Minibinder variants against a class II aldolase/adducin domain protein

The target was the class II aldolase/adducin N-terminal domain-containing protein from Thermoplasmata.

Target sequence: MEGFGLQFFQLSKDKVRPPVILEVIQLGREVADKTGIVSVRYGKRMVSTAFPMPLNKLTEDVFVEVVDYDPVKNTLMFIGEPQPSALLAVHLLLLRVREDINLIVHLHKVEENTVDPLKRAKEIFSSVKGEGYVFKNKEESLFFGKGFADTVERLKEEM

Starting binder sequence: NDIKFEVDVNGEEVLYLFTYAKKGDKESIEAIKDAMERVKNSDQEPEEKKFFLKELEEILAEVQ

Backbone model:
């Protein structure tokens, strides 16, 4: 993944406190001891845990609001104090194309050094063919959901 | 006095066309060509136009 230069543009350090954060924290408690990121549709934006961490240890302080991603300048625009993972750019692209999906749970076992978000999104969509709800490879799994209940059910089936 | 309601071509539209355009489908081919024309006629920076035209040309080659 040479030549990846994702830029992060912090629009403000305002704390991210929409009510959906509590549902994400509860989801994390139900999937215990798994490490990952949870991203949720928020209008035209996305609210997400900022970086990979144990989902049963999520707190309100680890959330960011992702406003936009510019693939030409390779820049992610966000609100919040935590440093976002580059994977949030991938998640935003996926949500903006899959209008039937409101939630992504991304289980990640290793730290991502770099990612080309548009290329990564294309790779995922080639695998799920624009309609699937699970993407897996050797190092990671993505679970798409319409809401929290179907996502938790799908995650529990994986166990 | 013109107000642009159409958004410039972006990564979302490219990914949408990549995902849903069907090989040999006239509507898909026309949608890609229409997006290419919007890029050519836009006020986007030259490097942005080049980026999106290249992306759209690659999709078009796959579905024609």

All structures and outcomes came from comparing computed predictions, and none was measured.

1. The first edit was F to I at binder position 52, in helix 3, where the phenylalanine rested against target P71 and V72. In predicted binding, the variant was inferior to the starting design, which remained the template, the best design so far. It could not be placed on the target with confidence. A shorter, branched side chain probably covered this nonpolar loop less well than a ring.

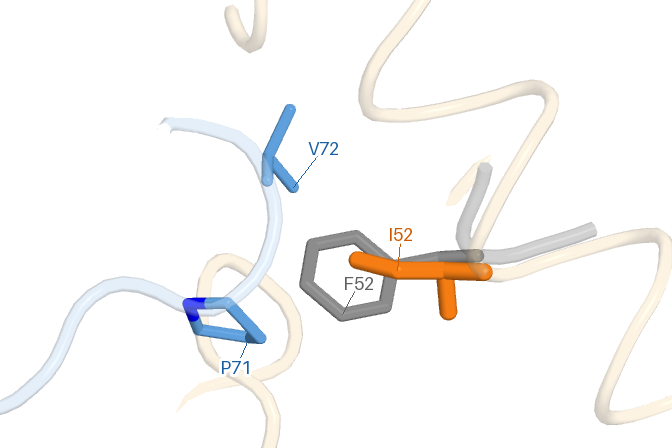
F to I at position 52, with the variant laid onto the earlier pose, showing the old side chain in gray, the new one in orange and target P71 and V72 in blue. The close-ups each come from a single predicted structure, whose polar contacts are dashed; a bond that most other predictions lack is treated as absent in the text.

2. The edit E to T at position 12, in helix 1, replaced a glutamate that lay against target R96 and formed a salt bridge with it. Predicted affinity rose sharply, and the variant became the template. T12 still touched R96, without the salt bridge. The glutamate's charge may have cost more than the ion pair repaid, since charged groups give up favorable hydration on entering an interface.

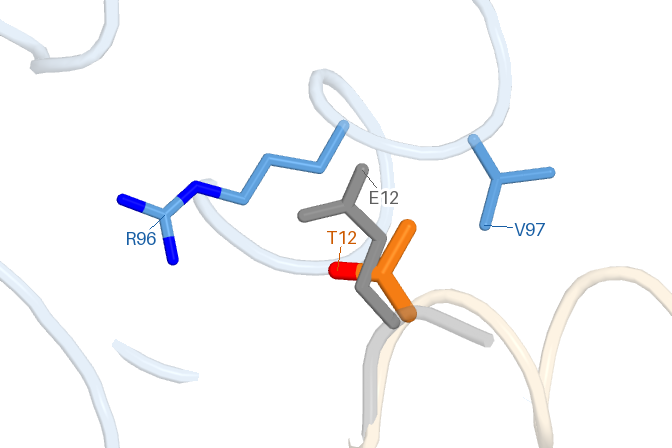
E to T at position 12, beside target R96 and V97.

3. This step made the edit V to L at position 14, where the helix 1 valine only grazed target L118. Bearing leucine, the binder was predicted to bind far less strongly, and the template was kept. No reliable complex emerged. So light a contact hardly explained the loss, though the longer side chain may have disturbed the binder's own packing.

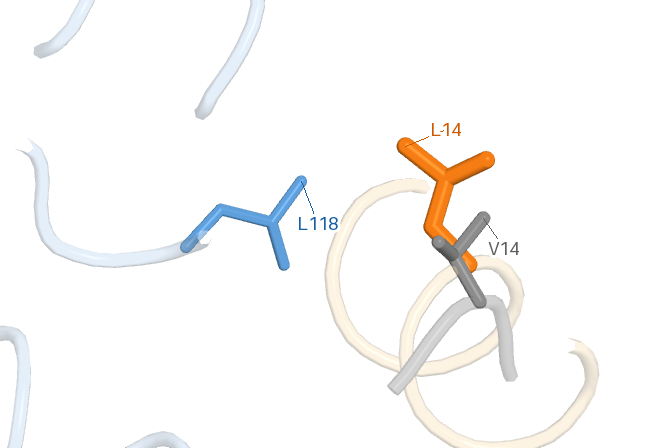
V to L at position 14, near target L118.

4. The edit F to N at position 52 exchanged the ring lying on target P71 and V72 for a small amide. It was a large setback for modelled binding and was dropped. The binder's placement became uncertain. Asparagine fared worse than isoleucine had, plausibly because it gave up nonpolar character as well as the ring's breadth.

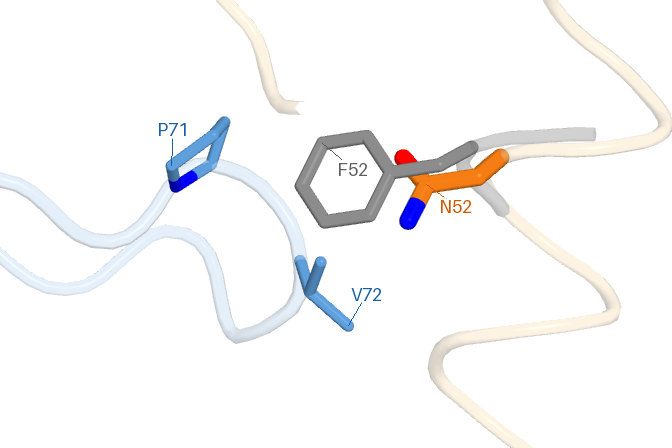
F to N at position 52, with target P71 and V72.

5. Two edits came together, D to N at position 2 and F to Y at position 52. Binder D2, in a loop, had no lasting target contact, while F52 met target P71 and V72. Once both were in the sequence, computed affinity was higher, and both entered the template. N2 also lacked a steady partner, and Y52 kept the contacts of F52. This fitted a preference for an aromatic ring, but neither edit could be credited alone.

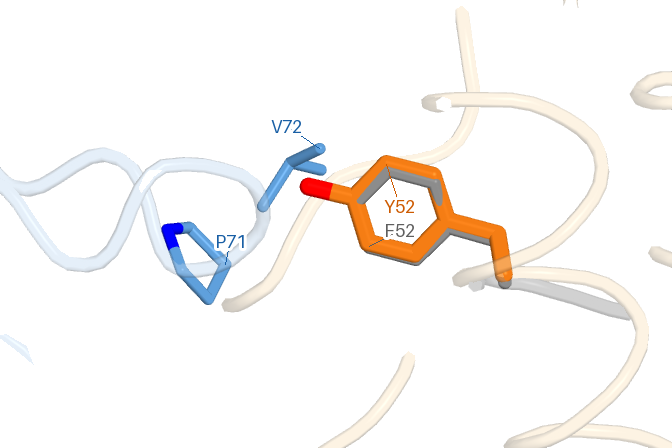
F to Y at position 52, with target P71 and V72.

6. The edit E to V at position 47 changed a helix 3 residue that leaned on target V72 in the template. The swap left an about equally good binder in the prediction and was not carried forward. V47 only brushed V72, while binder E55 picked up a contact with target L118. Either these shifts offset each other or E47 had contributed little.

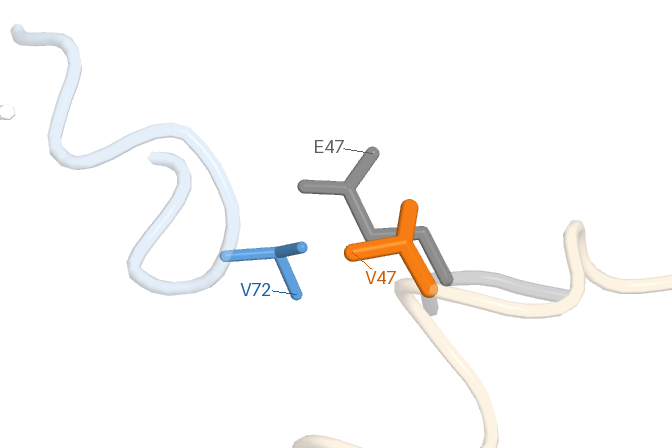
E to V at position 47, next to target V72.

7. The edit N to S at position 1 altered the binder's terminal loop residue, which had no regular partner on the target. Predicted binding was on par with the template, so N1 stayed. Serine made no consistent contact either, and one small polar residue presumably served as well as another at the chain's end.

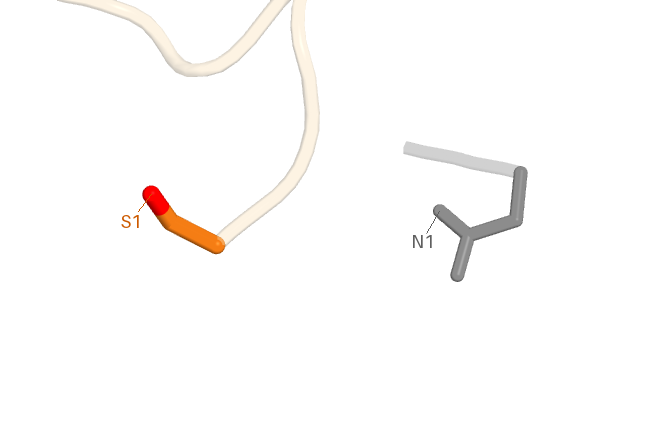
N to S at position 1, with the old binder laid onto the new pose and no target residue close enough to draw.

8. The edit V to G at position 7 removed a side chain from the loop before helix 1, where valine had no stable contact with the target. Modelled affinity rose, and G7 joined the template. Glycine formed no steady contact either, so the contacts did not explain the gain. Its greater backbone freedom may have eased the turn into the helix.

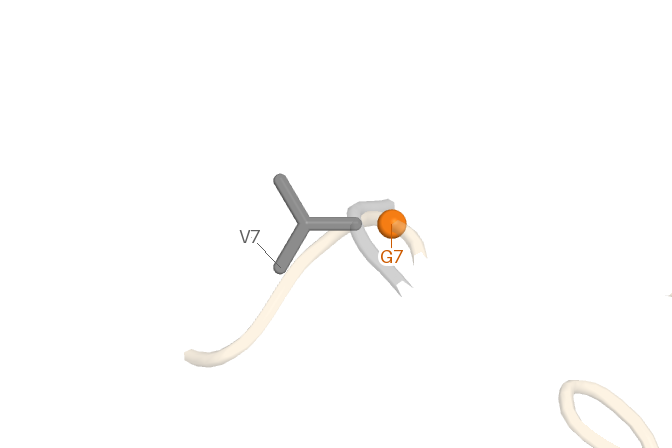
V to G at position 7, with no target residue near enough to show.

9. This step introduced E to R at position 55, in helix 3, where the glutamate formed a salt bridge with target K122. With arginine, the binder was expected to bind much less strongly, and the template stood. The prediction gave no dependable binding arrangement. Reversing the charge probably turned attraction to the lysine into repulsion.

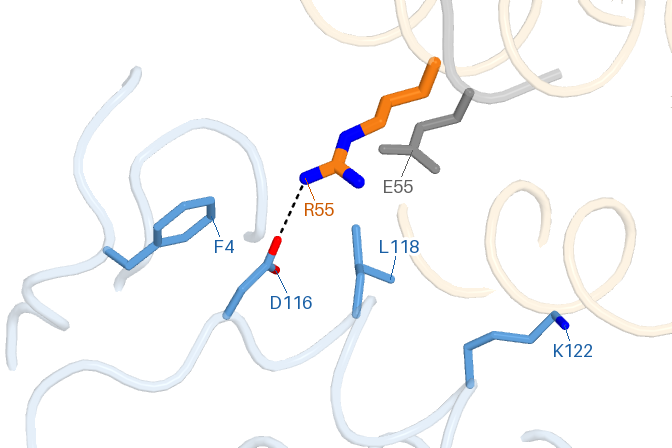
E to R at position 55, among target F4, D116, L118 and K122.

10. The edit G to L at position 11 added a side chain where helix 1 lightly touched target P71, L93 and L118. It was a setback for predicted binding and was not kept. L11 pressed against all three and target Y69, and binder L15 reached target L118. However, L15 lost target A121 and K122, and binder T12 lost target R96. The added bulk seemed to gain its contacts by displacing its neighbors.

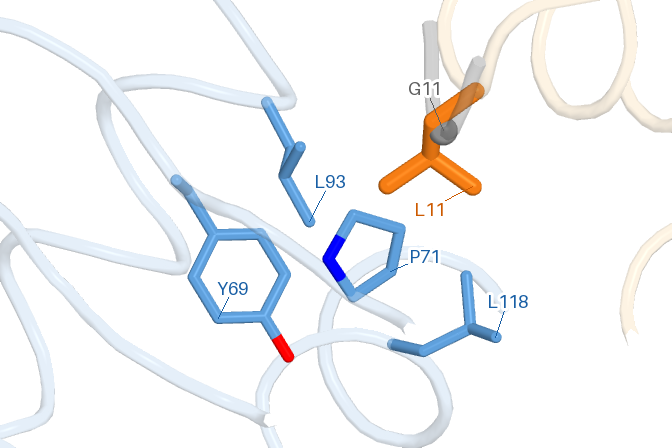
G to L at position 11, among target Y69, P71, L93 and L118.

11. The edit T to E at position 12 put back the starting residue where threonine lay against target R96. With glutamate in the sequence, computed affinity was lower, and T12 stayed. E12 touched R96 but now formed no salt bridge, and it sat close to target E99. Repulsion between the two acids was a likely cost, in keeping with step 2.

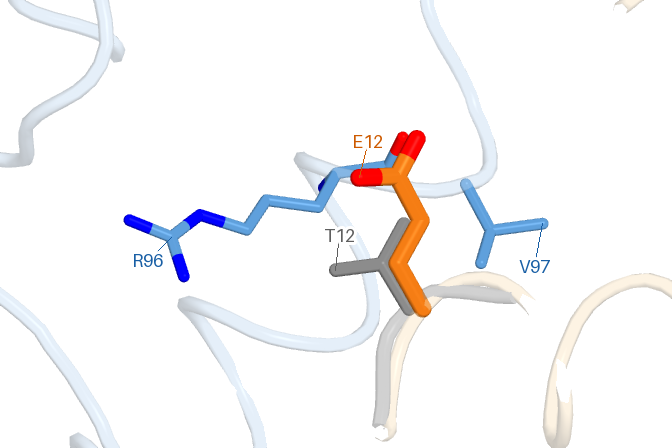
T to E at position 12, beside target R96 and V97.

12. The edit E to S at position 55 replaced the salt-bridge partner of target K122 with a short, neutral residue. The exchange left a far weaker predicted binder, and the template was unchanged. No trustworthy placement was found. Because serine brought no positive charge, losing the glutamate appeared damaging even without repulsion.

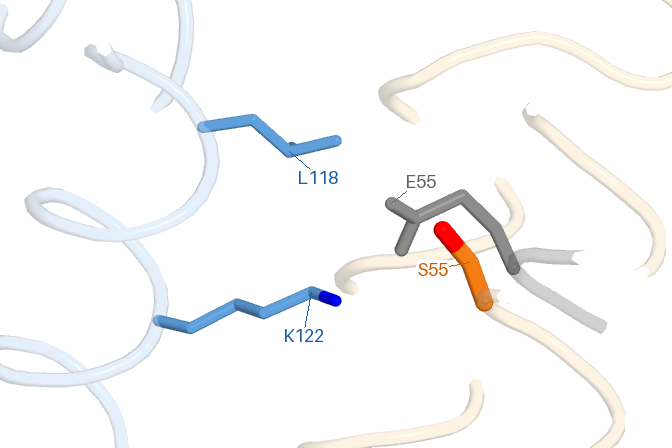
E to S at position 55, with target L118 and K122.

13. This step combined T to I at position 12 with T to V at position 19, both in helix 1. The threonines had touched target R96 and F125, respectively. In modelled binding the pair was far inferior to the template, and neither edit was retained. I12 still met R96, and V19 met F125 and target V97. Binder L15 traded target K122 and F125 for L118, and binder Y16 lost target V97, while binder F18 gained target F125 and binder E55 gained target L118. Helix 1 had apparently settled less favorably, though the responsible edit could not be singled out.

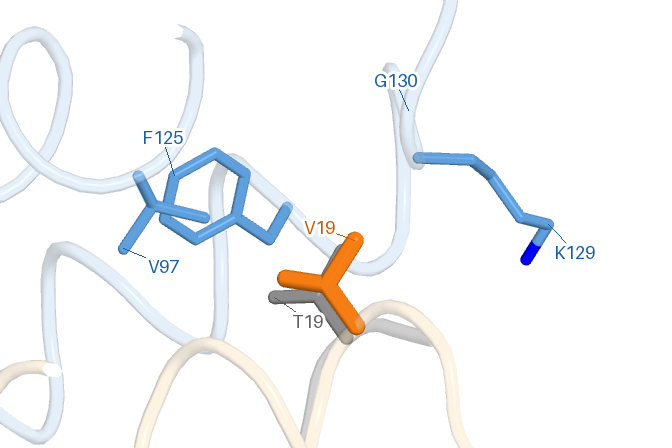
T to V at position 19, with target V97, F125, K129 and G130.

14. The edit E to K at position 55 placed a lysine where glutamate had paired with target K122. Predicted affinity fell steeply, and E55 remained. The complex could not be modelled with confidence. As with arginine, the likely cause was the lost salt bridge, perhaps compounded by facing positive charges.

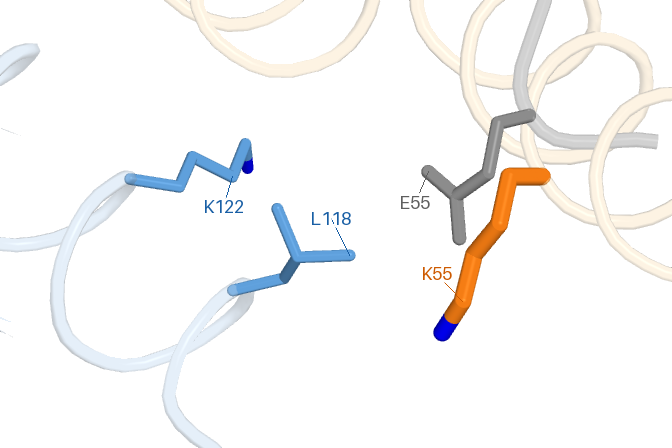
E to K at position 55, with target L118 and K122.

15. The edits V to L at position 14 and F to I at position 51 were made together. In the template, V14 skimmed target L118 and K122, while F51, in helix 3, lay against target P71, V72 and L118. Carrying both edits, the binder was predicted to bind far less strongly and was set aside. Its position on the target was unresolved. L14 alone had caused a large loss in step 3, so the effect of removing the F51 ring remained unknown.

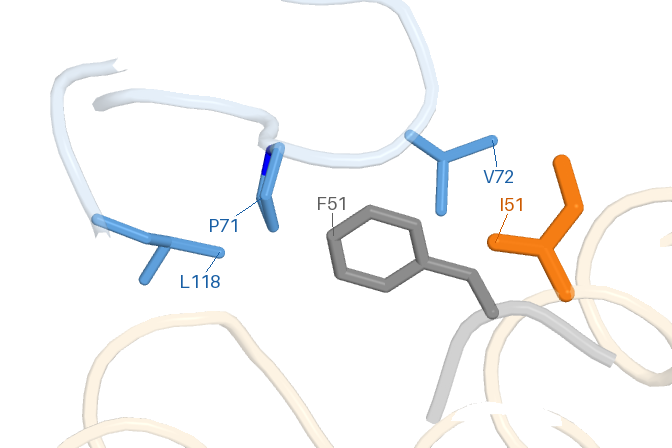
F to I at position 51, with target P71, V72 and L118.

16. This step paired T to S at position 12 with E to Q at position 55. Threonine had rested on target R96, and glutamate had formed the salt bridge to target K122. Together the edits were a major setback for computed binding, and the template stayed. S12 made only glancing contact with target L93, R96 and V97, and Q55 hydrogen-bonded to K122. The other edits at position 55 suggested that the missing charge mattered, but losing threonine's methyl group could also have contributed.

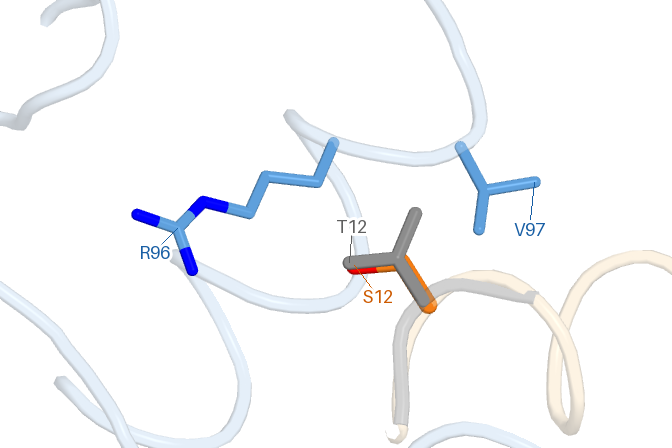
T to S at position 12, beside target R96 and V97.

17. The edit L to Y at position 15 changed a helix 1 residue nestled among target L93, V97, A121, K122 and F125. Once tyrosine was present, expected affinity was much lower, and L15 was kept. The binder adopted a different pose, with Y15 against target P71, V72 and L118. The larger ring and its hydroxyl probably did not fit the mostly nonpolar pocket that had held leucine.

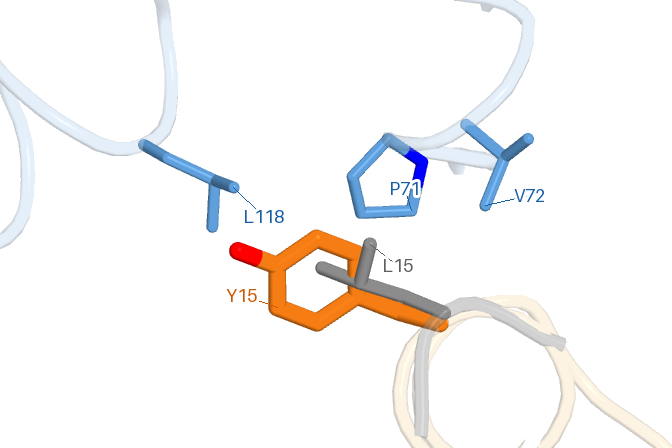
L to Y at position 15, with the old binder laid onto the new pose and target P71, V72 and L118 drawn.

The best design overall was the template from step 8, which carried D to N at position 2, V to G at position 7, E to T at position 12 and F to Y at position 52. Its predicted binding was far better than that of the start, and its interface was modelled with confidence.

Final binder sequence: NNIKFEGDVNGTEVLYLFTYAKKGDKESIEAIKDAMERVKNSDQEPEEKKFYLKELEEILAEVQ

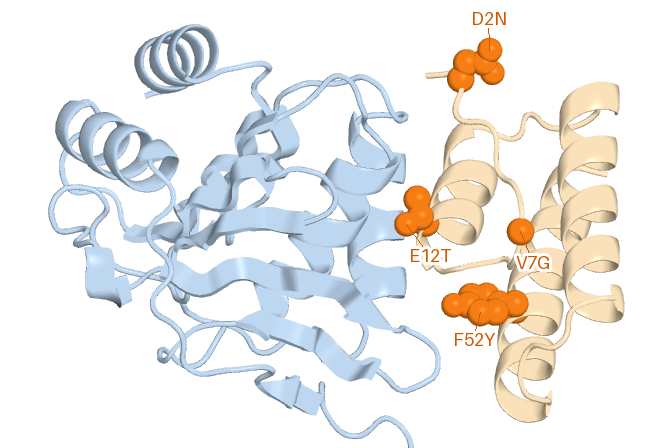
The whole final complex, with the target in pale blue, the binder in pale orange and the side chains that differ from the start as orange spheres.

The predictions favored a binder that met this target with two helices. On helix 1, they favored leucine at position 15, in the pocket lined by target L93, V97, A121, K122 and F125, and neutral threonine at position 12, against target R96. Binder Y16, F18, T19 and Y20 extended the interface to target V97, K122, F125 and G130, respectively, and binder loop residue I3 reached target V97 and E99, although none of these was edited alone.

On helix 3, the predictions favored an aromatic ring at position 52, lying with binder F51 over target P71 and V72, and negatively charged glutamate at position 55, opposite target K122. Glycine was preferred to valine at loop position 7, while positions 1 and 47 tolerated the edits tried. The predictions argued against extra bulk at binder positions 11, 14 and 15, glutamate at 12, smaller nonaromatic residues at 52, and neutral or positive residues at 55.